The target was the UPF0225 protein AMETH_4412.

Target sequence: MRCPCGSGETYENCCAPLHRGESAAPTAERLMRARFSAFAVGDVGYLLASWHPDTRPATIRLDPDQRWTRLEVLATTGGSPFHTDGTVEFRAHYRTPDGPGSLHEDSEFTRVDGRWVYTRPRRVARRA

Starting nanobody, numbered sequentially along the chain: EVQLVESGGGVVQPGGSLRLSCAASGFTISDYFLYWYRQAAGIERELIASITDKGNIYYVDSVKGRFTISRDNSENTMYLQMNSLRAEDTGLYYCAASQGSGALQSYDYYYWGQGTLVTVSS

This is the structural model for those sequences.
């Protein structure tokens, strides 16, 4: 299975080690790609573990009729191994019984105890 | 049934103050993340402040130190105190609510108000 994050690698050679806790994302962009893969494969545990504890929802509901298909990273600010915060702007593509669609989101990431975590959206995601 | 209603917008001179209110009905805000968004002409809505169900507060840099977000769960209401207002603060102010930060979620994930207009002009 090719990794949902769009690296061109297999899932097992790309995001699966991060999801199993064997390594941590070194940048905000890498974390965004790992989180997208977790949405695509349904790994709720990884999503909660990589969420800022102050902004993490109590529950995550994944729509079984919506399949995430491709992540398109559009821009980043900060988020390097040497930064403490950063942003990732992206378009996430999906498919439903009604056909394909996408979401455009600009997401904020920060470090908590040395690890990158998803913090909040900077703008409301827009469907197209 | 579910409704958020903003109030307190108006016309004010630079340096002035306004207090916005966001009254919720049809649901109880205590378990919700609450937000203020601002929309200037020709621009998408931008988050300017938020407060979580646990009381953790965030401001964008442009309003930090001038704006104060607060919530009163007993009155089912959120507030935005805006001080030292500037011309660039002019816009339509929306309140919003969700049961957590929205990752890969669109407008439908949030409850939205209709907006209250703030105009800062001399």
């Amino acid at each position: 299975m090719r990794c949902p994050c769009g690296s061109g690698e297999t899932y097992e050679n790309c995001c699966a080690p991060l999801h199993r806790g064997e390594s941590a994302a070194p940048t905000a962009e890498r974390l965004m790609r790992a989180r997208f893969s977790a949405f695509a494969v349904g790994d709720v545990g990884y999503l909660l573990a990589s969420w800022h504890p102050d902004t993490r929802p109590a529950t995550i509901r994944l729509d079984p009729d919506q399949r995430w298909t491709r992540l398109e990273v559009l821009a980043t600010t900060g988020g390097s191994p040497f930064h403490t915060d950063g942003t990732v702007e992206f378009r996430a593509h999906y498919r439903t019984p009604d056909g394909p669609g996408s979401l455009h989101e600009d997401s904020e990431f920060t470090r908590v105890d040395g690890r990158w975590v998803y913090t909040r959206p900077r703008r409301v995601a827009r469907r197209a | 049934e579910v409704q958020l209603v903003e109030s307190g917008g108006g016309v004010v001179q630079p340096g002035g103050s306004l207090r916005l209110s966001c009254a919720a009905s049809g649901f109880t805000i205590s378990d919700y993340f609450l937000y203020w968004y601002r929309q200037a002409a020709g621009i998408e809505r931008e988050l300017i402040a938020s407060i979580t169900d646990k009381g953790n507060i965030y401001y964008v840099d442009s309003v930090k130190g001038r704006f104060t977000i607060s919530r009163d769960n007993s009155e089912n209401t959120m507030y935005l105190q805006m001080n030292s207002l500037r011309a660039e603060d002019t816009g339509l102010y929306y309140c919003a609510a969700s049961q957590g930060s929205g990752a890969l979620q669109s407008y439908d994930y949030y409850y939205w108000g209709q907006g209250t207009l703030v105009t800062v002009s001399s």

All structures and outcomes described here were computed, and none was measured experimentally.

## Variant 1

Mutating Y to W at position 35 and Q to P at position 105 was predicted to be highly beneficial. In CDR1, W35 packed against target P121, whereas tyrosine had made no consistent contact. In CDR3, position 105 exchanged glancing contacts around target L103 for equally light ones with F39, Q66 and W68. Binder R45 also gained a backbone hydrogen bond with target V124, although binder G102 lost its bond to target Y118. Neither mutation could be credited alone, and both entered the current lead.

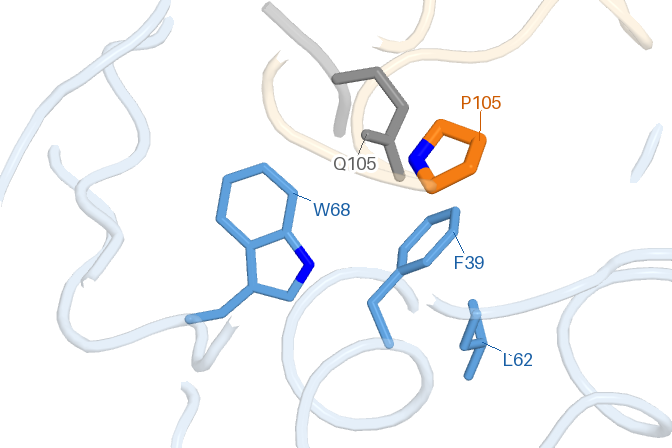
Q to P at position 105 is shown near target F39, L62 and W68, with the old binder overlaid on the new pose (old side chain gray, new orange, target blue). In every panel, a dashed line is a polar contact in that particular model; the text goes by what most predictions agree on, which may be fewer bonds.

## Variant 2

With W to Y at position 35 and G to S at position 100, the nanobody was expected to be a much weaker binder than the current lead. Tyrosine still lay against target P121, and serine, like glycine, only grazed target P57. These local contacts did not explain the decline, though the lost backbone bond between binder R45 and target V124 may have contributed. Neither mutation was kept.

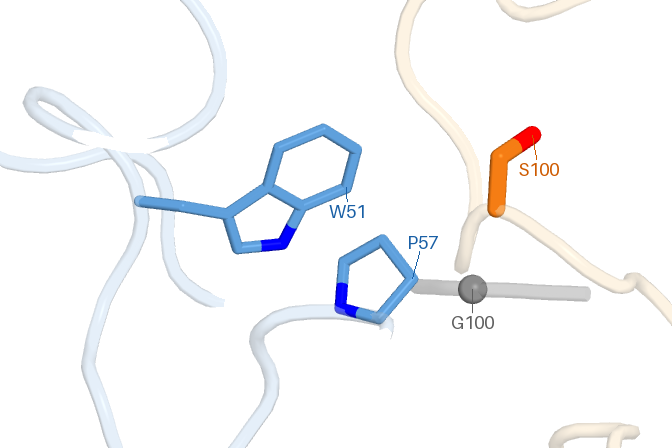
G to S at position 100 is shown beside target W51 and P57.

## Variant 3

The combination of L to S at position 104 and Y to I at position 107 was predicted to be deleterious and was discarded. Binder L104 had occupied a hydrophobic pocket formed by target M32, F36, F39, W68 and F90, which small, polar serine probably could not fill. Position 107 traded a backbone hydrogen bond to target Q66 for packing against Y94 and R126.

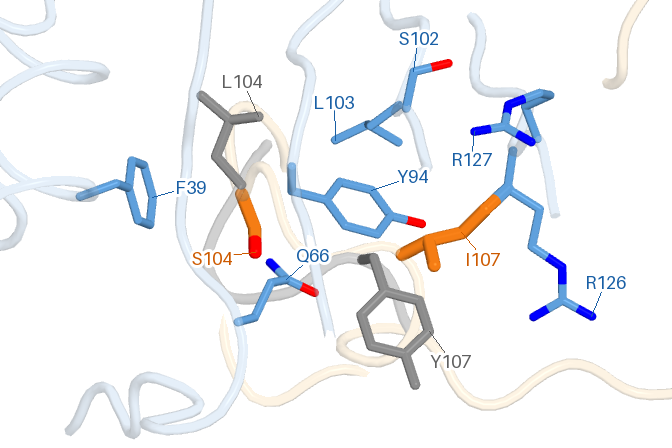
L to S at position 104 and Y to I at position 107 appear with target F39, Q66, Y94 and R126.

## Variant 4

Changing G to W at position 100 and S to P at position 101 was expected to give a weaker binder, so the current lead stood. W100 reached target I60 and R61, and P101 rested against target W51, T55 and P57. Proline, however, cannot donate hydrogen bonds, and losing those from serine to target W51 and T55 may have outweighed the added packing. Reduced loop flexibility was another possible cost.

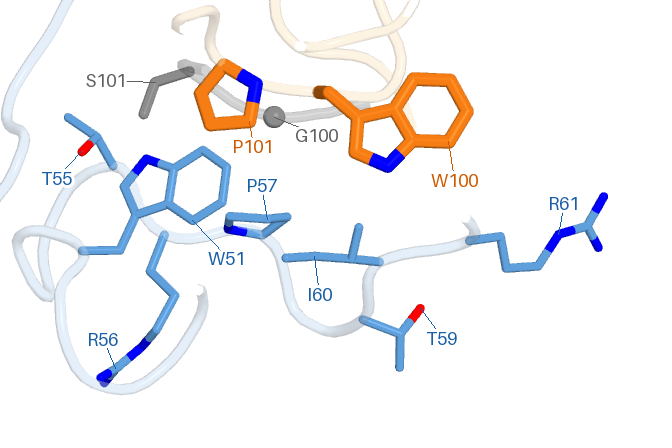
G to W at position 100 and S to P at position 101 appear with target W51, T55, P57, I60 and R61.

## Variant 5

This variant carried G to E at position 100 and S to Y at position 101, a pair predicted to be strongly deleterious. It could not be placed reliably on the target and was dropped. Larger side chains may have been hard to accommodate near target W51, T55 and P57, but no dependable contacts were available to test this idea.

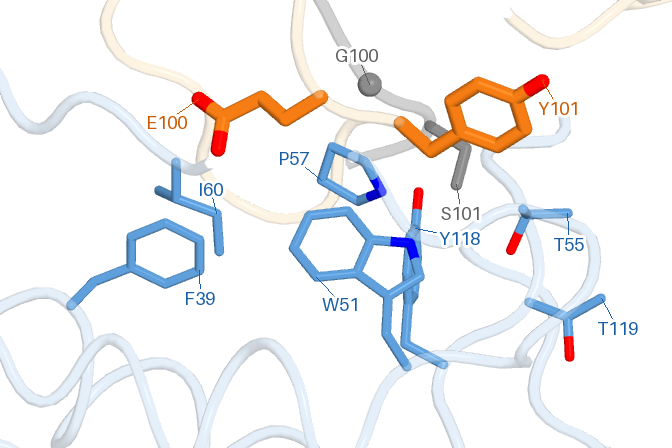
G to E at position 100 and S to Y at position 101 appear with target W51, T55, P57 and Y118.

## Variant 6

After mutation of F to E at position 33 and Y to L at position 107, a much weaker binder was expected. In the current lead, F33 packed against target T55, and the Y107 backbone bonded to target Q66. The variant's binding mode was too uncertain to show what replaced these interactions, and both mutations were rejected.

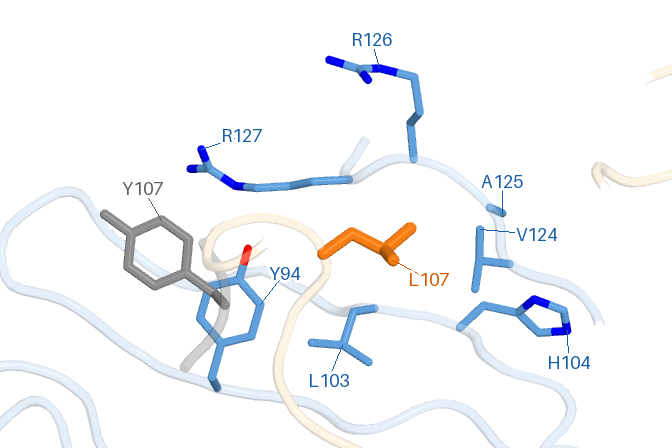
Y to L at position 107 is shown near target Y94, L103 and R126, with the variant overlaid on the earlier pose.

## Variant 7

Together, Y to W at position 58 and S to G at position 101 were predicted to be beneficial. In CDR2, the larger ring kept tyrosine's contact with target R120 and extended to R122, consistent with the tendency of aromatic faces to lie against arginine. G101 gave up serine's hydrogen bonds to target W51 and T55 but bonded through its backbone to Y118, perhaps because glycine let the loop settle differently. This variant became the current lead.

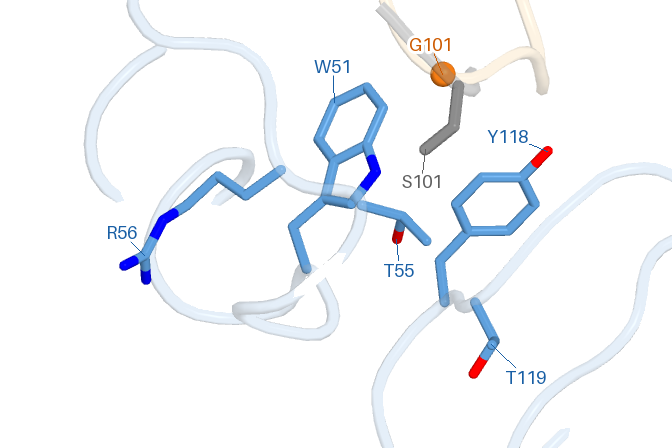
S to G at position 101 is shown with target W51, T55 and Y118.

## Variant 8

A variant with W to L at position 35 and L to A at position 104 was expected to be a weaker binder and was set aside. Neither smaller side chain held a persistent contact: position 35 released target P121, and position 104 withdrew from target M32, F36, F39 and F90. The nanobody also shifted on the target. Lost hydrophobic packing at either site, or both, was a plausible cause.

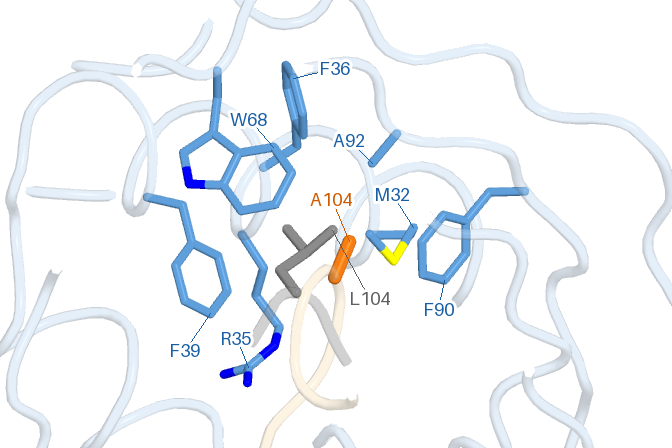
L to A at position 104 is shown with target M32, F36, F39 and F90.

## Variant 9

Introducing P to W at position 105 and Y to S at position 110 was predicted to be neutral. Proline had rested on target L103, whereas tryptophan reached M32, F39 and F90 of the target pocket. Position 110 lost only a faint contact with target P121. The added aromatic packing brought no net advantage in this pairing, and the current lead was retained.

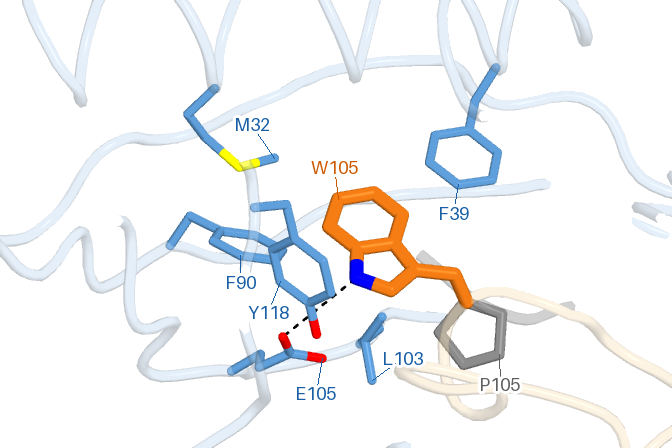
P to W at position 105 appears beside target M32, F39, F90 and L103.

## Variant 10

For W to Y at position 35 with D to E at position 108, predicted binding was essentially unchanged. Tyrosine preserved the packing against target P121. Binder D108 had sat near the similarly charged target D63, while E108 made no lasting contact. The result suggested that either ring could serve at position 35 and that serine at position 100 had been the likelier liability in variant 2, although the backgrounds differed. Neither mutation was adopted.

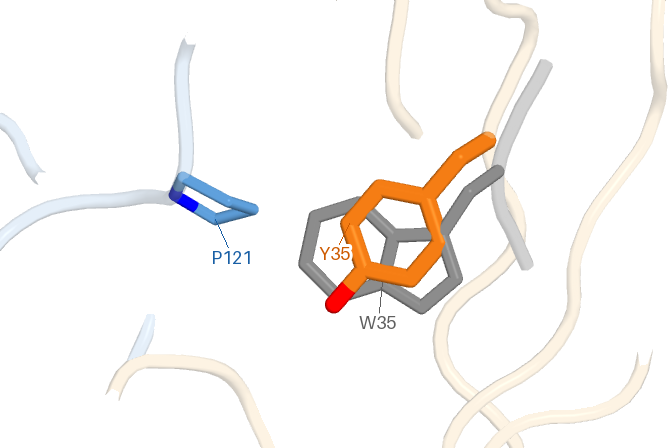
W to Y at position 35 is shown beside target P121.

## Variant 11

Mutating W to D at position 58 and G to N at position 101 was predicted to be severely deleterious, leaving the current lead in place. The pair removed both the ring that had covered target R120 and R122 and the glycine whose backbone had bonded to target Y118. Aspartate might have seemed a good partner for the arginines, but no reliable arrangement of the complex emerged, so the cause remained unresolved.

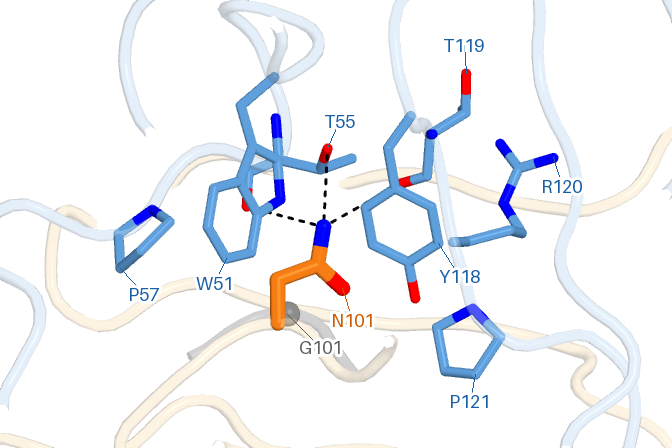
G to N at position 101 appears with target W51, T55 and Y118.

## Variant 12

The nanobody carrying W to Y at position 58 and Y to D at position 109 was expected to be a stronger binder and became the current lead. Restored Y58 kept contact with target R120 but not R122, and neither residue at position 109 engaged the target consistently. Direct contacts therefore did not explain the gain. It may have arisen elsewhere, as binder E46 now packed against target R123 and binder D53 bonded to the backbone of target A58.

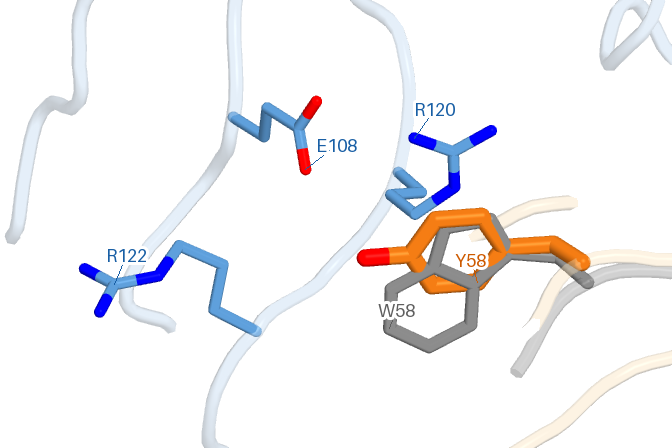
W to Y at position 58 is shown with target E108, R120 and R122.

## Variant 13

Pairing K to Q at position 54 with L to W at position 104 was predicted to be strongly deleterious. Q54 lacked the hydrogen bond that lysine had made to the backbone of target P53, and binder D53 lost its bond to target A58. W104 kept leucine's pocket contacts, reached target A92 and added a backbone bond to target E105. Weakened CDR2 anchoring or strain from the bulkier ring could have been responsible. The variant was discarded.

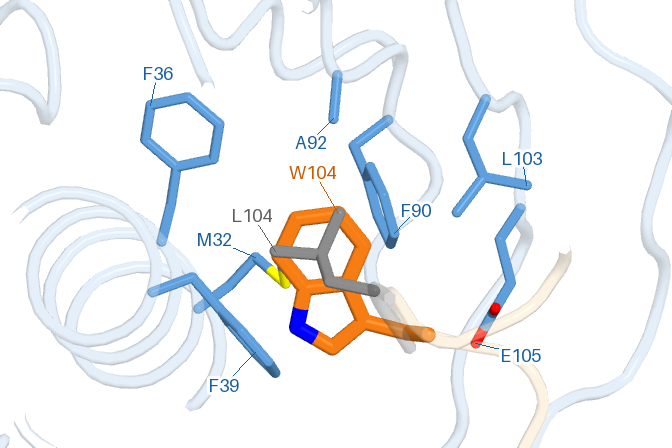
L to W at position 104 is shown among target M32, F36, F39, F90 and A92.

## Variant 14

With N to I at position 56 and P to L at position 105, a far weaker binder was expected, and the current lead was kept. Isoleucine packed against target D54 but could not reproduce asparagine's hydrogen bond to its backbone. The bond from binder D53 to target A58 again disappeared. Leucine only brushed target F39, W51 and L103, whereas proline had packed against F39. Either mutation could have driven the decline.

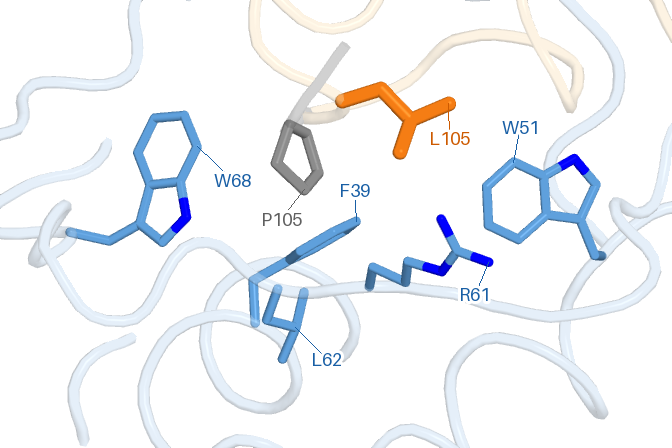
P to L at position 105 appears with target F39, W51 and W68.

## Variant 15

The mutations D to Q at position 53 and Y to Q at position 58 were predicted to be highly deleterious and were not retained. Q53 lost the hydrogen bond to the backbone of target A58 and merely skimmed target R56. Q58 still lay against target R120 and bonded to the backbone of P121 and R122, but binder W112 lost contact with target V124. The new polar interactions apparently did not compensate for these losses.

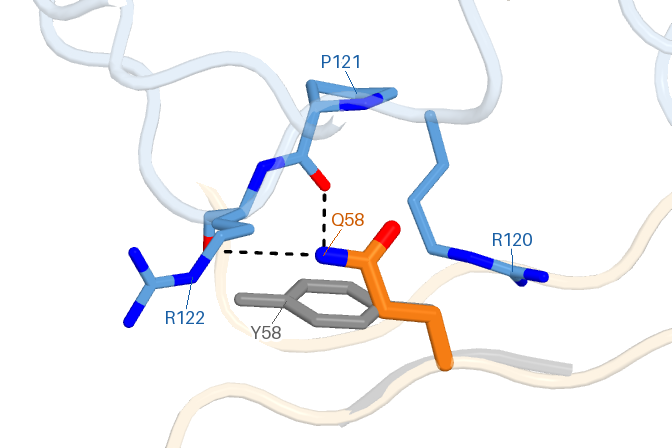
Y to Q at position 58 is shown near target R120, P121 and R122, with the old binder overlaid on the new pose.

## Final design

Variant 12 was the best overall. Its interface was modelled with confidence, and it was expected to be a much stronger binder than the starting nanobody. It carried Y to W at position 35, S to G at position 101, Q to P at position 105 and Y to D at position 109.

Final sequence: EVQLVESGGGVVQPGGSLRLSCAASGFTISDYFLWWYRQAAGIERELIASITDKGNIYYVDSVKGRFTISRDNSENTMYLQMNSLRAEDTGLYYCAASQGGGALPSYDDYYWGQGTLVTVSS

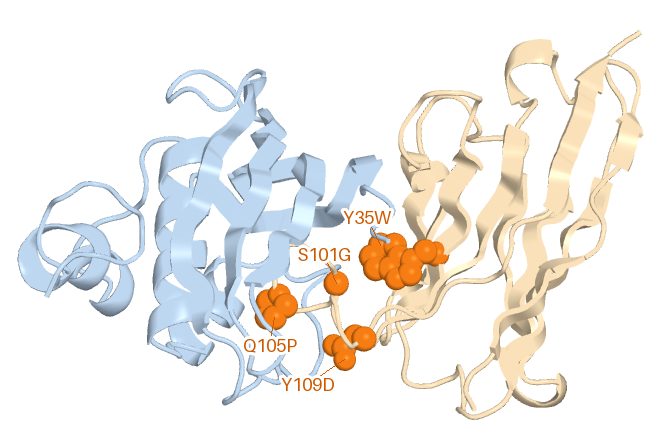
The final complex is shown with the target pale blue, the binder pale orange and side chains that differ from the start as orange spheres.

## What the predictions favored

Because all mutations came in pairs, preferences at individual positions remained inferences. The predictions favored a CDR3 that placed leucine at position 104 in the target pocket of M32, F36, F39, W68, F90 and L103. Proline suited position 105 beside target F39, with tryptophan apparently tolerated. Glycine was favored at positions 100 and 101, where the backbones of binder G101 and nearby A103 bonded to target Y118.

Around this core, the favored design set aromatic residues at position 33 against target T55 and P57, at position 35 against P121 and at position 58 against R120. Tyrosine or tryptophan appeared suitable at the latter two. The binder's polar D53, K54 and N56 bonded to the target backbone. Its framework R45 and L47 paired backbone to backbone with target V124 and R122, and binder Y37 and W112 packed against that valine.

The predictions argued against shrinking binder L104, enlarging positions 100 and 101, replacing the aromatic residues at 33, 35 or 58 with nonaromatic ones, or sacrificing the CDR2 hydrogen bonds, even in variants that gained hydrophobic packing.